Interviewer: The target is small ribosomal subunit protein bS6: MTKYEIMFILSTHLTDEEKKESVAKVEDILAKAGAQEISTEIMGERKLAYPIKKKENGYYVLTNFVIDGTKLIDVETKLNITESLLKYMIVKNEK

The starting nanobody, numbered sequentially along its chain, is: QVQLQESGGGLVQAGGSLRLTCALSERISSFNALGWFRQPPGKEREFVASLIWKLGFTHYTDSVKGRFTISRDNAENTLYLQMNSLKTEDTAVYYCAATDSLRPSSLGSFIYWGQGTQVTVSS

Predicted structure:
């Protein structure tokens, strides 16, 4: 079991309820793949360093989790079809 | 060995501008996050700004928001901090830093550091 971080970006056009649902969806994808120690921190709306799909702002969320690394393909497969996500990045914690 | 070197510091009048430069010994794309921190006289090192380029993420401490801009140039392998409307409280040693973590403002998350460049803002 290894520590990972995911940062994901939601559209600022989503309602507060839709944002909560999207965060819960990501946490559910992780949990169903066997992730544990799931901890989410809302970073909030941020101006982008460069436009993504012509948007100048994004709603950023950071989630820490522990998972068997062989399950990450399953997680990414489900994240890639999650329409509420503009972009995401998963990185391994070095320790 | 990863090395970071800051330059562009100096003495500037309040209201003025400076552009800090950080040259990296590794490709800038090798890092997940880049940032600027500062150490005011007699104080602990504090967060200023950060950038996660792959996500288009920028973050600034409240006291510099609207005045400072973090940016990068991949071709020159360089991180910048454009500092406008400088105030005497911006006086500090400024450090560039890099990390493999996505945490955007945590001092403990940044593992590669430069030696610092002095910025002095006179009234």
């Amino acid at each position: 079991m290894t520590k990972y971080e995911i940062m994901f970006i939601l559209s600022t056009h989503l309602t507060d309820e839709e944002k909560k649902e999207s965060v819960a969806k990501v946490e559910d994808i992780l949990a169903k793949a066997g992730a544990q120690e799931i901890s989410t921190e809302i970073m909030g709306e941020r101006k982008l360093a460069y436009p993504i799909k012509k948007k100048e702002n994004g709603y950023y969320v950071l989630t820490n989790f522990v998972i068997d690394g062989t399950k990450l393909i399953d997680v990414e497969t489900k994240l890639n079809i999650t329409e509420s996500l503009l972009k995401y990045m998963i990185v391994k914690n070095e320790k | 060995q990863v090395q970071l070197q800051e330059s562009g510091g100096g003495l500037v009048q309040a209201g003025g501008s400076l552009r800090l430069t950080c040259a990296l010994s590794e490709r800038i794309s090798s890092f997940n996050a880049l940032g600027w921190f500062r150490q005011p006289p007699g104080k602990e090192r504090e967060f200023v700004a950060s950038l996660i380029w792959k996500l288009g993420f920028t973050h600034y401490t409240d006291s510099v928001k609207g005045r400072f801009t973090i940016s990068r140039d991949n071709a020159e392998n360089t991180l910048y901090l454009q500092m406008n409307s400088l105030k005497t409280e911006d006086t500090a040693v400024y450090y560039c830093a890099a990390t493999d973590s996505l945490r955007p403002s945590s001092l403990g998350s940044f593992i590669y550091w430069g030696q610092g460049t002095q910025v002095t803002v006179s009234s």

Designer: However plausible they seem, all the structures and binding effects here are computed, not measured.

Interviewer: The binder's Leu102, in CDR3, lies against the target's Glu5, Met7, Met89 and Val91, and its backbone hydrogen-bonds to Glu5. What is the expected affinity change for p.Leu102Gly?

Designer: A large decrease, with no reliable binding pose. Glycine probably leaves that largely hydrophobic patch uncovered and makes the loop floppier. The starting design remains the incumbent.

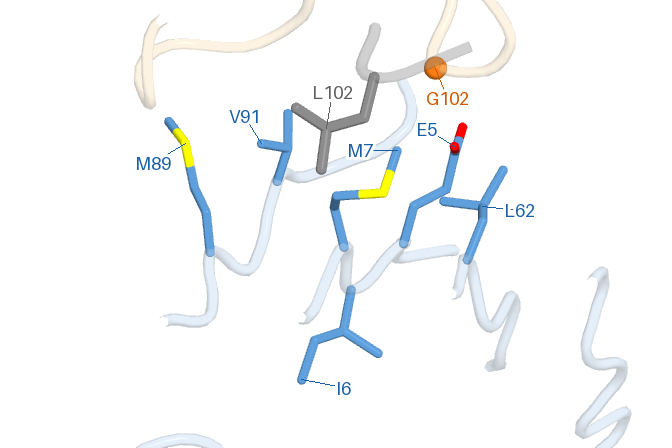
The p.Leu102Gly site near the target's Glu5, Met7, Met89 and Val91, with the old side chain gray, the new one orange and target residues blue. Only one of the repeated predictions is pictured each time, with dashes for its possible hydrogen bonds; the text counts only contacts that most of the models share.

Interviewer: Leu55, in CDR2, nestles among the target's Met7, Ile9, Lys87, Tyr88 and Met89, with a backbone hydrogen bond to Tyr60. Up, down or flat after p.Leu55Ile?

Designer: Predicted binding is sharply up, making this the incumbent. Isoleucine keeps those contacts and also packs against Tyr60. The binder's Ile52 gains Met89 and its Phe57 gains Met7 and Met43, though its Ser101 loses a hydrogen bond to Glu5. The different branching may settle the loop better in this setting.

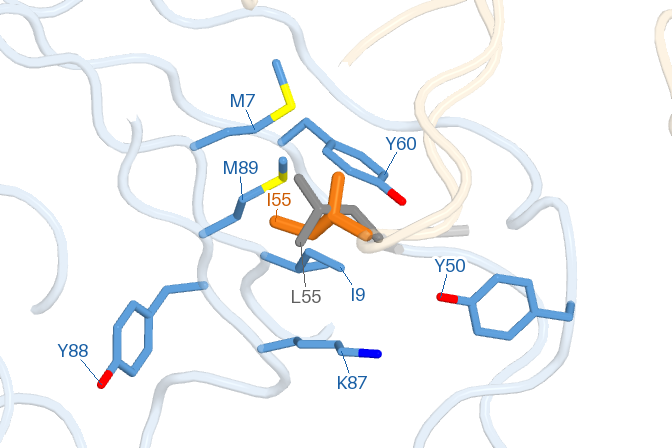
The p.Leu55Ile site among the target's Met7, Ile9, Tyr60, Lys87, Tyr88 and Met89.

Interviewer: Lys54 rests on the target's Met89 and makes backbone hydrogen bonds to Tyr50 and Lys87. Arg103 now only grazes the target's Glu5, Asn64 and Asn93. Is p.Lys54Met/p.Arg103Gln a poorer binder than the incumbent?

Designer: Yes, far poorer in the prediction, and no convincing pose emerges. Removing the positive charges may matter, but neither mutation can be blamed individually.

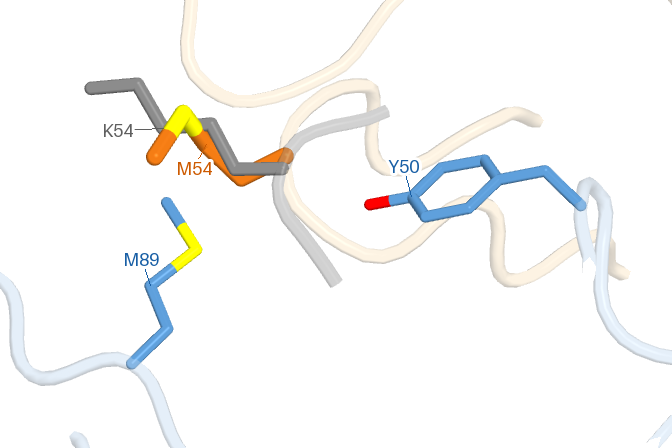
The p.Lys54Met site near the target's Tyr50 and Met89, with the variant laid onto the earlier design's pose.

Interviewer: Does p.Lys54Ser alone, at that same Met89 contact, hold the target more tightly?

Designer: Seemingly not; its predicted grip loosens greatly. Serine keeps the backbone bonds and still touches Met89, but the binder's Asn32 and Ile52 both lose that methionine. Lysine's length or charge may help organize the surrounding contacts.

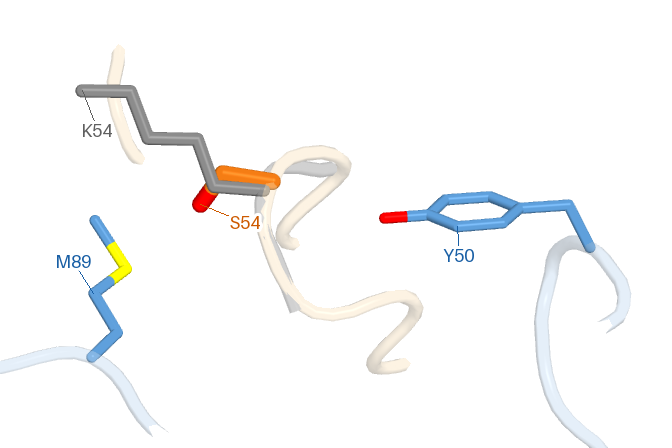
The p.Lys54Ser site beside the target's Tyr50 and Met89.

Interviewer: Ser109, in CDR3, has no lasting contact with the target. Give me a call on p.Ser109Ala: keep, cut or indifferent?

Designer: Indifferent; predicted binding is flat. Alanine makes no stable contact either, so the hydroxyl appears dispensable. The incumbent stays.

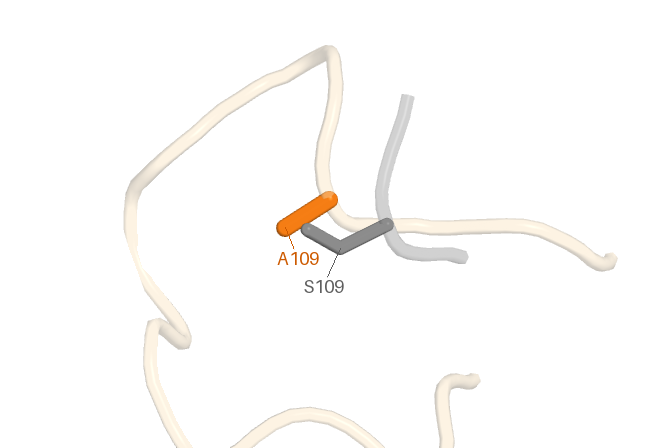
The p.Ser109Ala site, with no target residue close enough to draw.

Interviewer: Thr58, in CDR2, touches the target's Ala49 and hydrogen-bonds to the Lys47 backbone. Is p.Thr58Trp bad news for binding?

Designer: Yes, modelled binding suffers. Tryptophan keeps both interactions. The binder's Pro104 gains Met43 while its Ile52 loses Met89, a trade that doesn't clearly explain the decline.

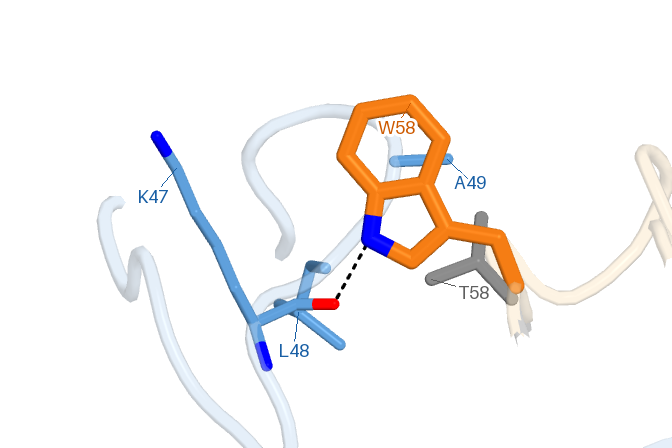
The p.Thr58Trp site beside the target's Lys47, Leu48 and Ala49.

Interviewer: Back to Lys54 on the target's Met89, and Arg103 brushing Glu5. What affinity change is expected for p.Lys54Leu/p.Arg103Glu?

Designer: A large decrease, without a trustworthy pose. Glutamate could be repelled by the target's nearby acidic residues, but the lysine is gone too, so the causes are entangled.

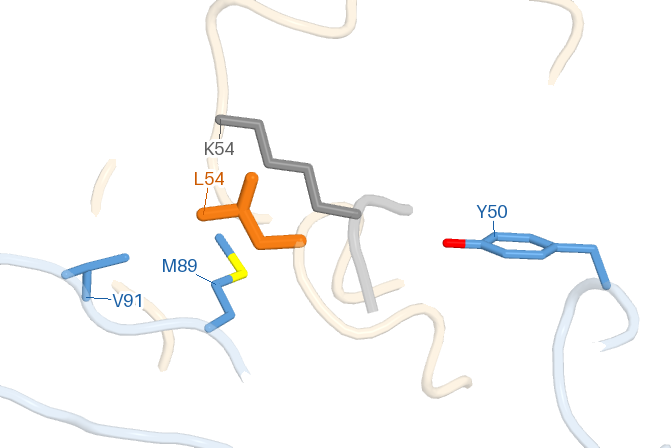
The p.Lys54Leu site near the target's Tyr50, Met89 and Val91, with the variant laid onto the earlier design's pose.

Interviewer: His59, in CDR2, leans on the target's Arg46 and hydrogen-bonds to it. Which way does binding go after p.His59Trp?

Designer: Steeply down, by prediction, and the complex has no dependable arrangement. The larger, rigid ring may not fit beside Arg46.

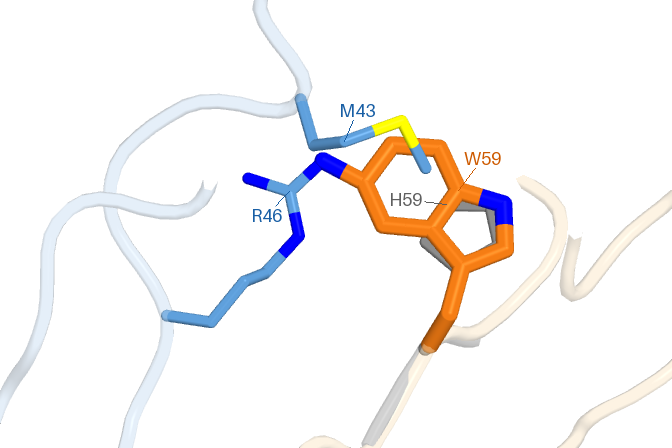
The p.His59Trp site near the target's Met43 and Arg46.

Interviewer: Asp100, in CDR3, makes no persistent target contact. Is p.Asp100Asn a poorer binder?

Designer: No, it is predicted to be a better one, and it becomes the incumbent. Asparagine only skims the target's Val91, which explains little. Shedding a negative charge might suit a loop that faces the target's Glu5 and Glu41.

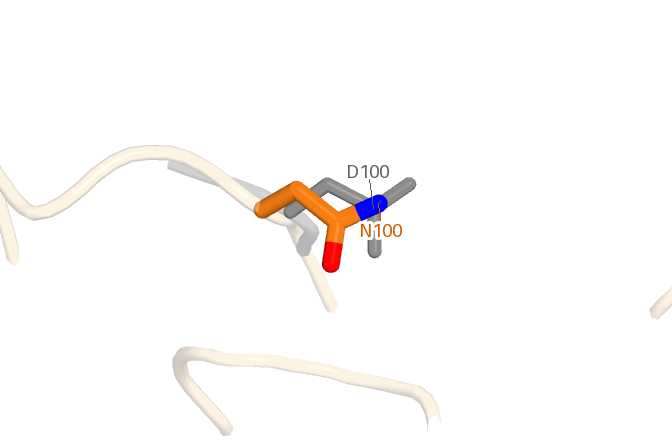
The p.Asp100Asn site, with no target residue near enough to show.

Interviewer: His59 still hydrogen-bonds to the target's Arg46. Does p.His59Lys hold on more tightly?

Designer: Seemingly not; the modelled grip stays similar, so histidine remains. Lysine lies along Arg46 without the hydrogen bond, bringing like charges together. Perhaps its flexibility lets it adapt where tryptophan could not.

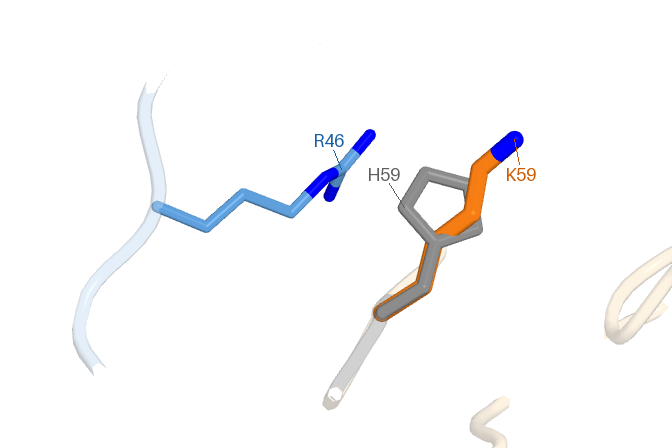
The p.His59Lys site next to the target's Arg46.

Interviewer: Lys54 retains its Met89 contact and backbone bonds. Thr58 touches the target's Ala49 and now has a backbone hydrogen bond with Arg46. Keep, cut or indifferent on p.Lys54Ser/p.Thr58Trp?

Designer: Cut; predicted binding worsens. Serine preserves the lysine's contacts, tryptophan packs against Leu48 and Ala49 and bonds to the Lys47 backbone, and the binder's Leu102 gains Met7. Those contacts don't account for the loss, though each mutation was unfavorable alone earlier.

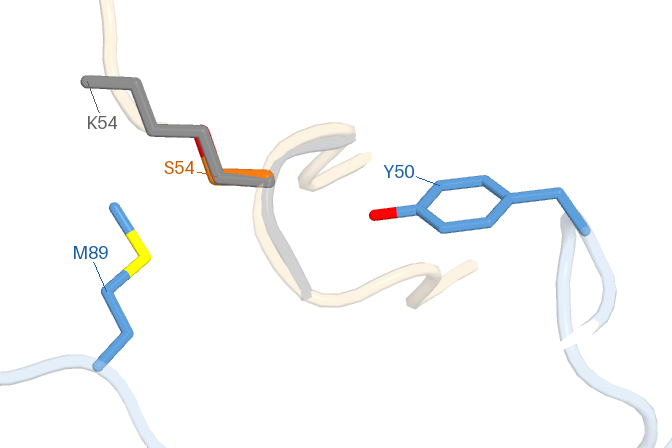
The p.Lys54Ser site in the paired variant, beside the target's Tyr50 and Met89.

Interviewer: Ala33, in CDR1, has no regular target contact, while Thr58 still meets Ala49 and Arg46. Is p.Ala33Thr/p.Thr58Trp bad news?

Designer: No, good news: predicted binding rises, and both mutations enter the incumbent. Thr33 stays off the target, and Trp58 rests on Ala49 without the old hydrogen bond. The binder's Leu102 gains Met7 and its Ile52 loses Met89. Threonine might reshape the loops indirectly, but it is never tried alone, so the credit belongs to the pair.

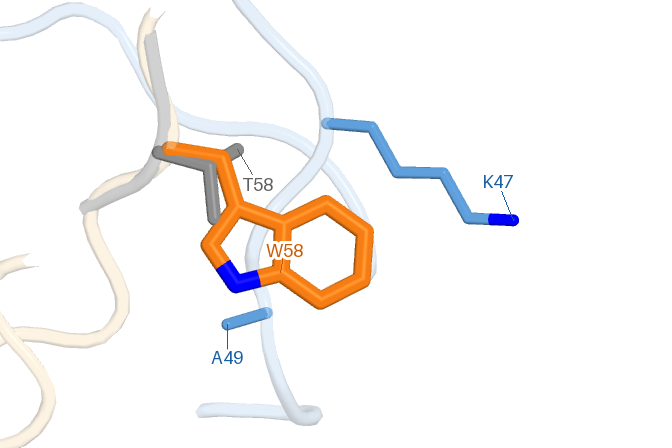
The p.Thr58Trp site in the paired variant, beside the target's Lys47 and Ala49.

Interviewer: The binder's Ile52, in CDR2, contacts the target's Met7, and His59 bonds to Arg46. What is the expected affinity change for p.Ile52Val/p.His59Lys?

Designer: None to speak of, so neither is kept. Valine still reaches Met7, while lysine scarcely meets Arg46. The binder's Trp58 picks up Arg46, but its Asn32 loses Met89 and its Trp53 loses both packing and a backbone bond with Tyr50. The changes may offset each other.

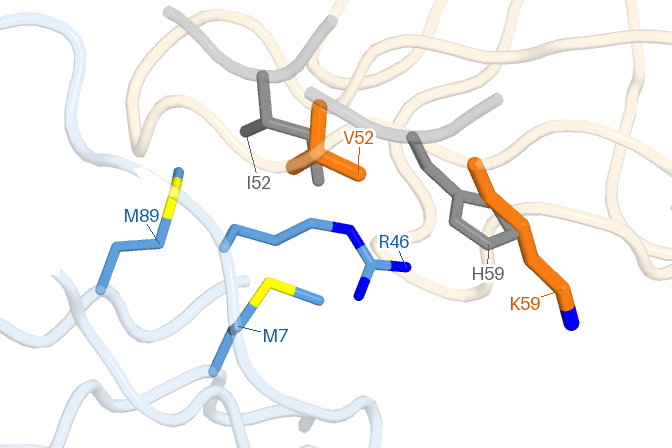
The p.Ile52Val/p.His59Lys sites with the target's Met7, Arg46 and Met89.

Interviewer: In this incumbent, Arg103 forms a salt bridge with the target's Glu41. Up, down or flat after p.Arg103Phe?

Designer: Far down in the prediction, with no credible pose. Phenylalanine cannot pair with a carboxylate, and probably sits poorly between the target's Glu5 and Glu41.

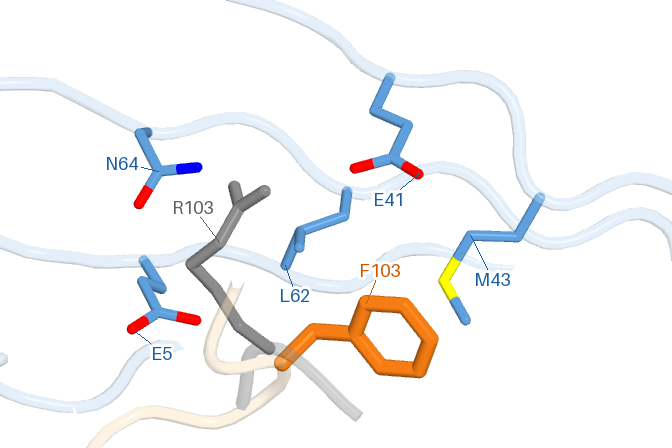
The p.Arg103Phe site near the target's Glu5, Glu41, Met43, Leu62 and Asn64.

Interviewer: Gly56, in CDR2, uses its backbone to hydrogen-bond with the target's Ala49, Tyr50 and Tyr60. Is p.Gly56Phe a poorer binder than the incumbent?

Designer: Yes, it is modelled as poorer. The ring meets the target's Tyr50, Ile52 and Lys87, and the binder's Ile111 gains Lys95. But of glycine's bonds only the one to Tyr60 survives, and the binder's Trp53 and Lys54 lose their backbone bonds too. Bulk here probably displaces the loop, costing more than the new packing repays.

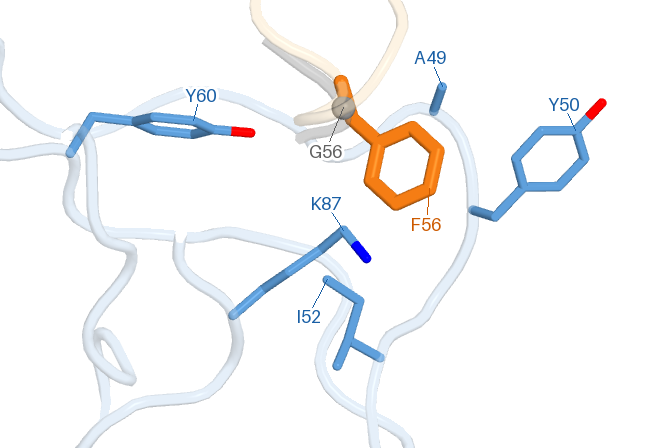
The p.Gly56Phe site among the target's Ala49, Tyr50, Ile52, Tyr60 and Lys87.

Interviewer: Next door, Phe57 spans the target's Met7, Met43, Arg46 and Tyr60. Does p.Phe57Ala grip more tightly?

Designer: Seemingly not; the predicted hold is much looser. Alanine reaches only Tyr60. The binder's Ile52 loses Met7 and its Trp53 loses Tyr50, though its Arg103 gains Leu62. The ring likely both fills this hydrophobic surface and braces its neighbors.

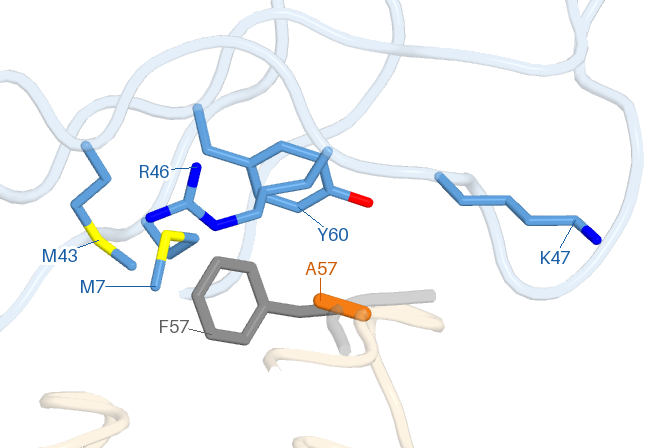
The p.Phe57Ala site with the target's Met7, Met43, Arg46 and Tyr60.

Interviewer: Ile55 sits among the target's Met7, Ile9, Tyr60, Lys87, Tyr88 and Met89. Your call on the reversion p.Ile55Leu?

Designer: Indifferent; computed binding is flat, and isoleucine stays. Leucine gives up packing against Tyr60 but keeps the backbone bond. The binder's Leu102 stops packing against Glu5, and its Arg103 loses the Glu41 salt bridge. Isoleucine's earlier advantage apparently depends on the rest of the sequence.

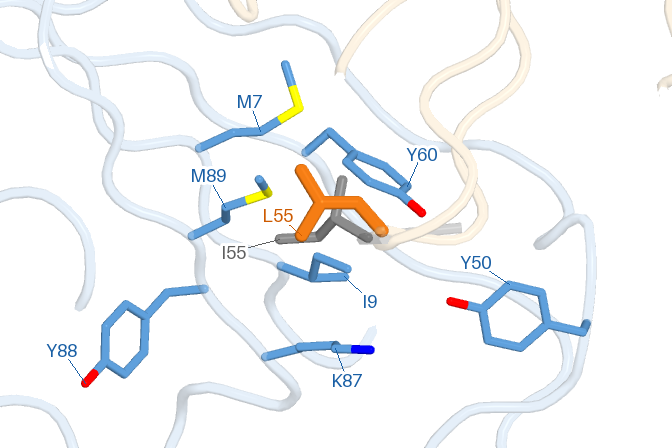
The p.Ile55Leu site among the target's Met7, Ile9, Tyr60, Lys87, Tyr88 and Met89.

Interviewer: The incumbent's Arg103 still pairs with the target's Glu41. Is p.Arg103Lys bad news for binding?

Designer: No, the prediction is neutral, and arginine stays. Lysine instead forms a salt bridge with Glu5 and a hydrogen bond to Asn64. Every variant lacking a positive charge here fares badly, which suggests the charge matters more than its partner.

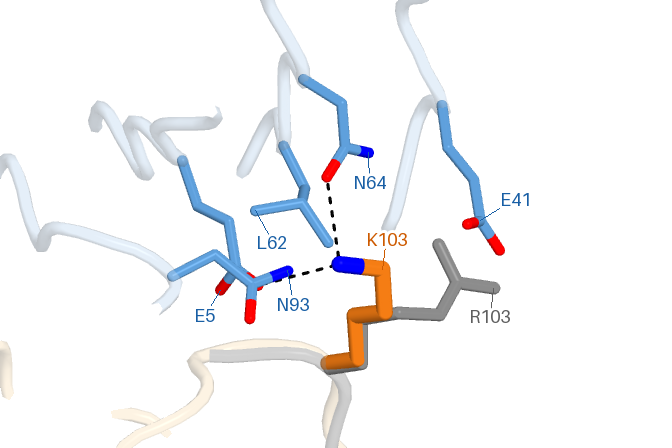
The p.Arg103Lys site with the target's Glu5, Glu41 and Asn64.

Interviewer: Leu51, in CDR2, makes only glancing contact with the target's Ala49. What affinity change is expected for p.Leu51Ile?

Designer: Essentially none. Isoleucine has no sustained target contact, and probably little is lost with so faint a touch. The incumbent stands.

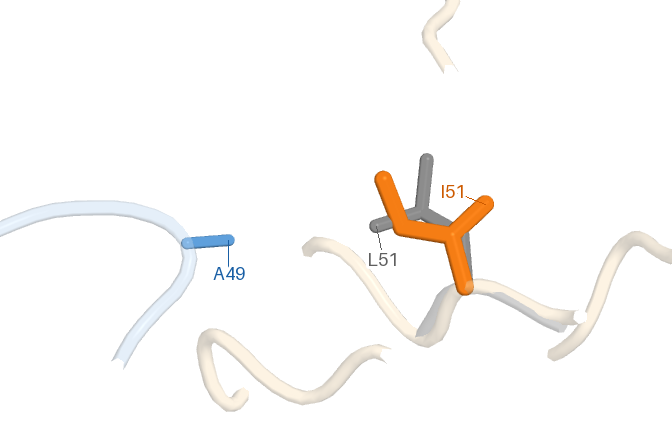
The p.Leu51Ile site near the target's Ala49.

Interviewer: Which design is best overall?

Designer: The one carrying p.Ala33Thr/p.Leu55Ile/p.Thr58Trp/p.Asp100Asn, predicted to bind far better than the start, with a confidently modelled interface: QVQLQESGGGLVQAGGSLRLTCALSERISSFNTLGWFRQPPGKEREFVASLIWKIGFWHYTDSVKGRFTISRDNAENTLYLQMNSLKTEDTAVYYCAATNSLRPSSLGSFIYWGQGTQVTVSS

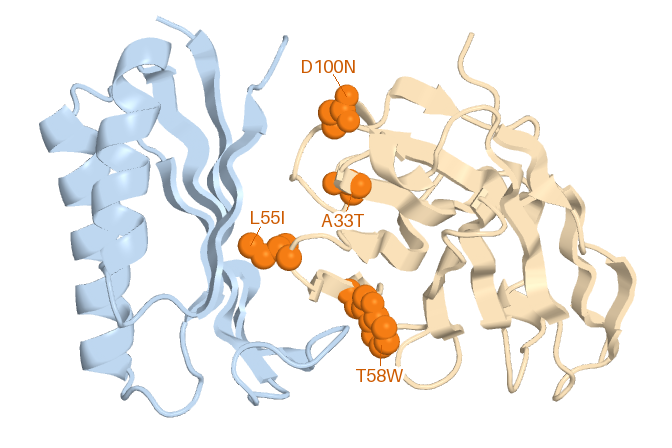
The whole final complex, with the target pale blue, the binder pale orange and side chains that differ from the start as orange spheres.

Interviewer: What does this target want from a binder?

Designer: The predictions favor hydrophobic cover for its strand surface around Met7 and Met89. On the binder, that means isoleucine or, in some settings, leucine at 55, a large ring like Phe57, and a substantial aliphatic side chain like Leu102. They also favor Lys54 beside the target's Met89, and glycine at 56 to preserve the backbone bonds to the target's Ala49 and Tyr50.

For charge, they favor arginine or lysine at binder position 103, facing the target's Glu5 and Glu41, and asparagine over aspartate at 100. Histidine or lysine serves at 59, while Trp58 comes out ahead only alongside Thr33. They argue against shrinking 54, 57 or 102, putting a bulky ring at 56 or 59, and removing the positive charge at 103.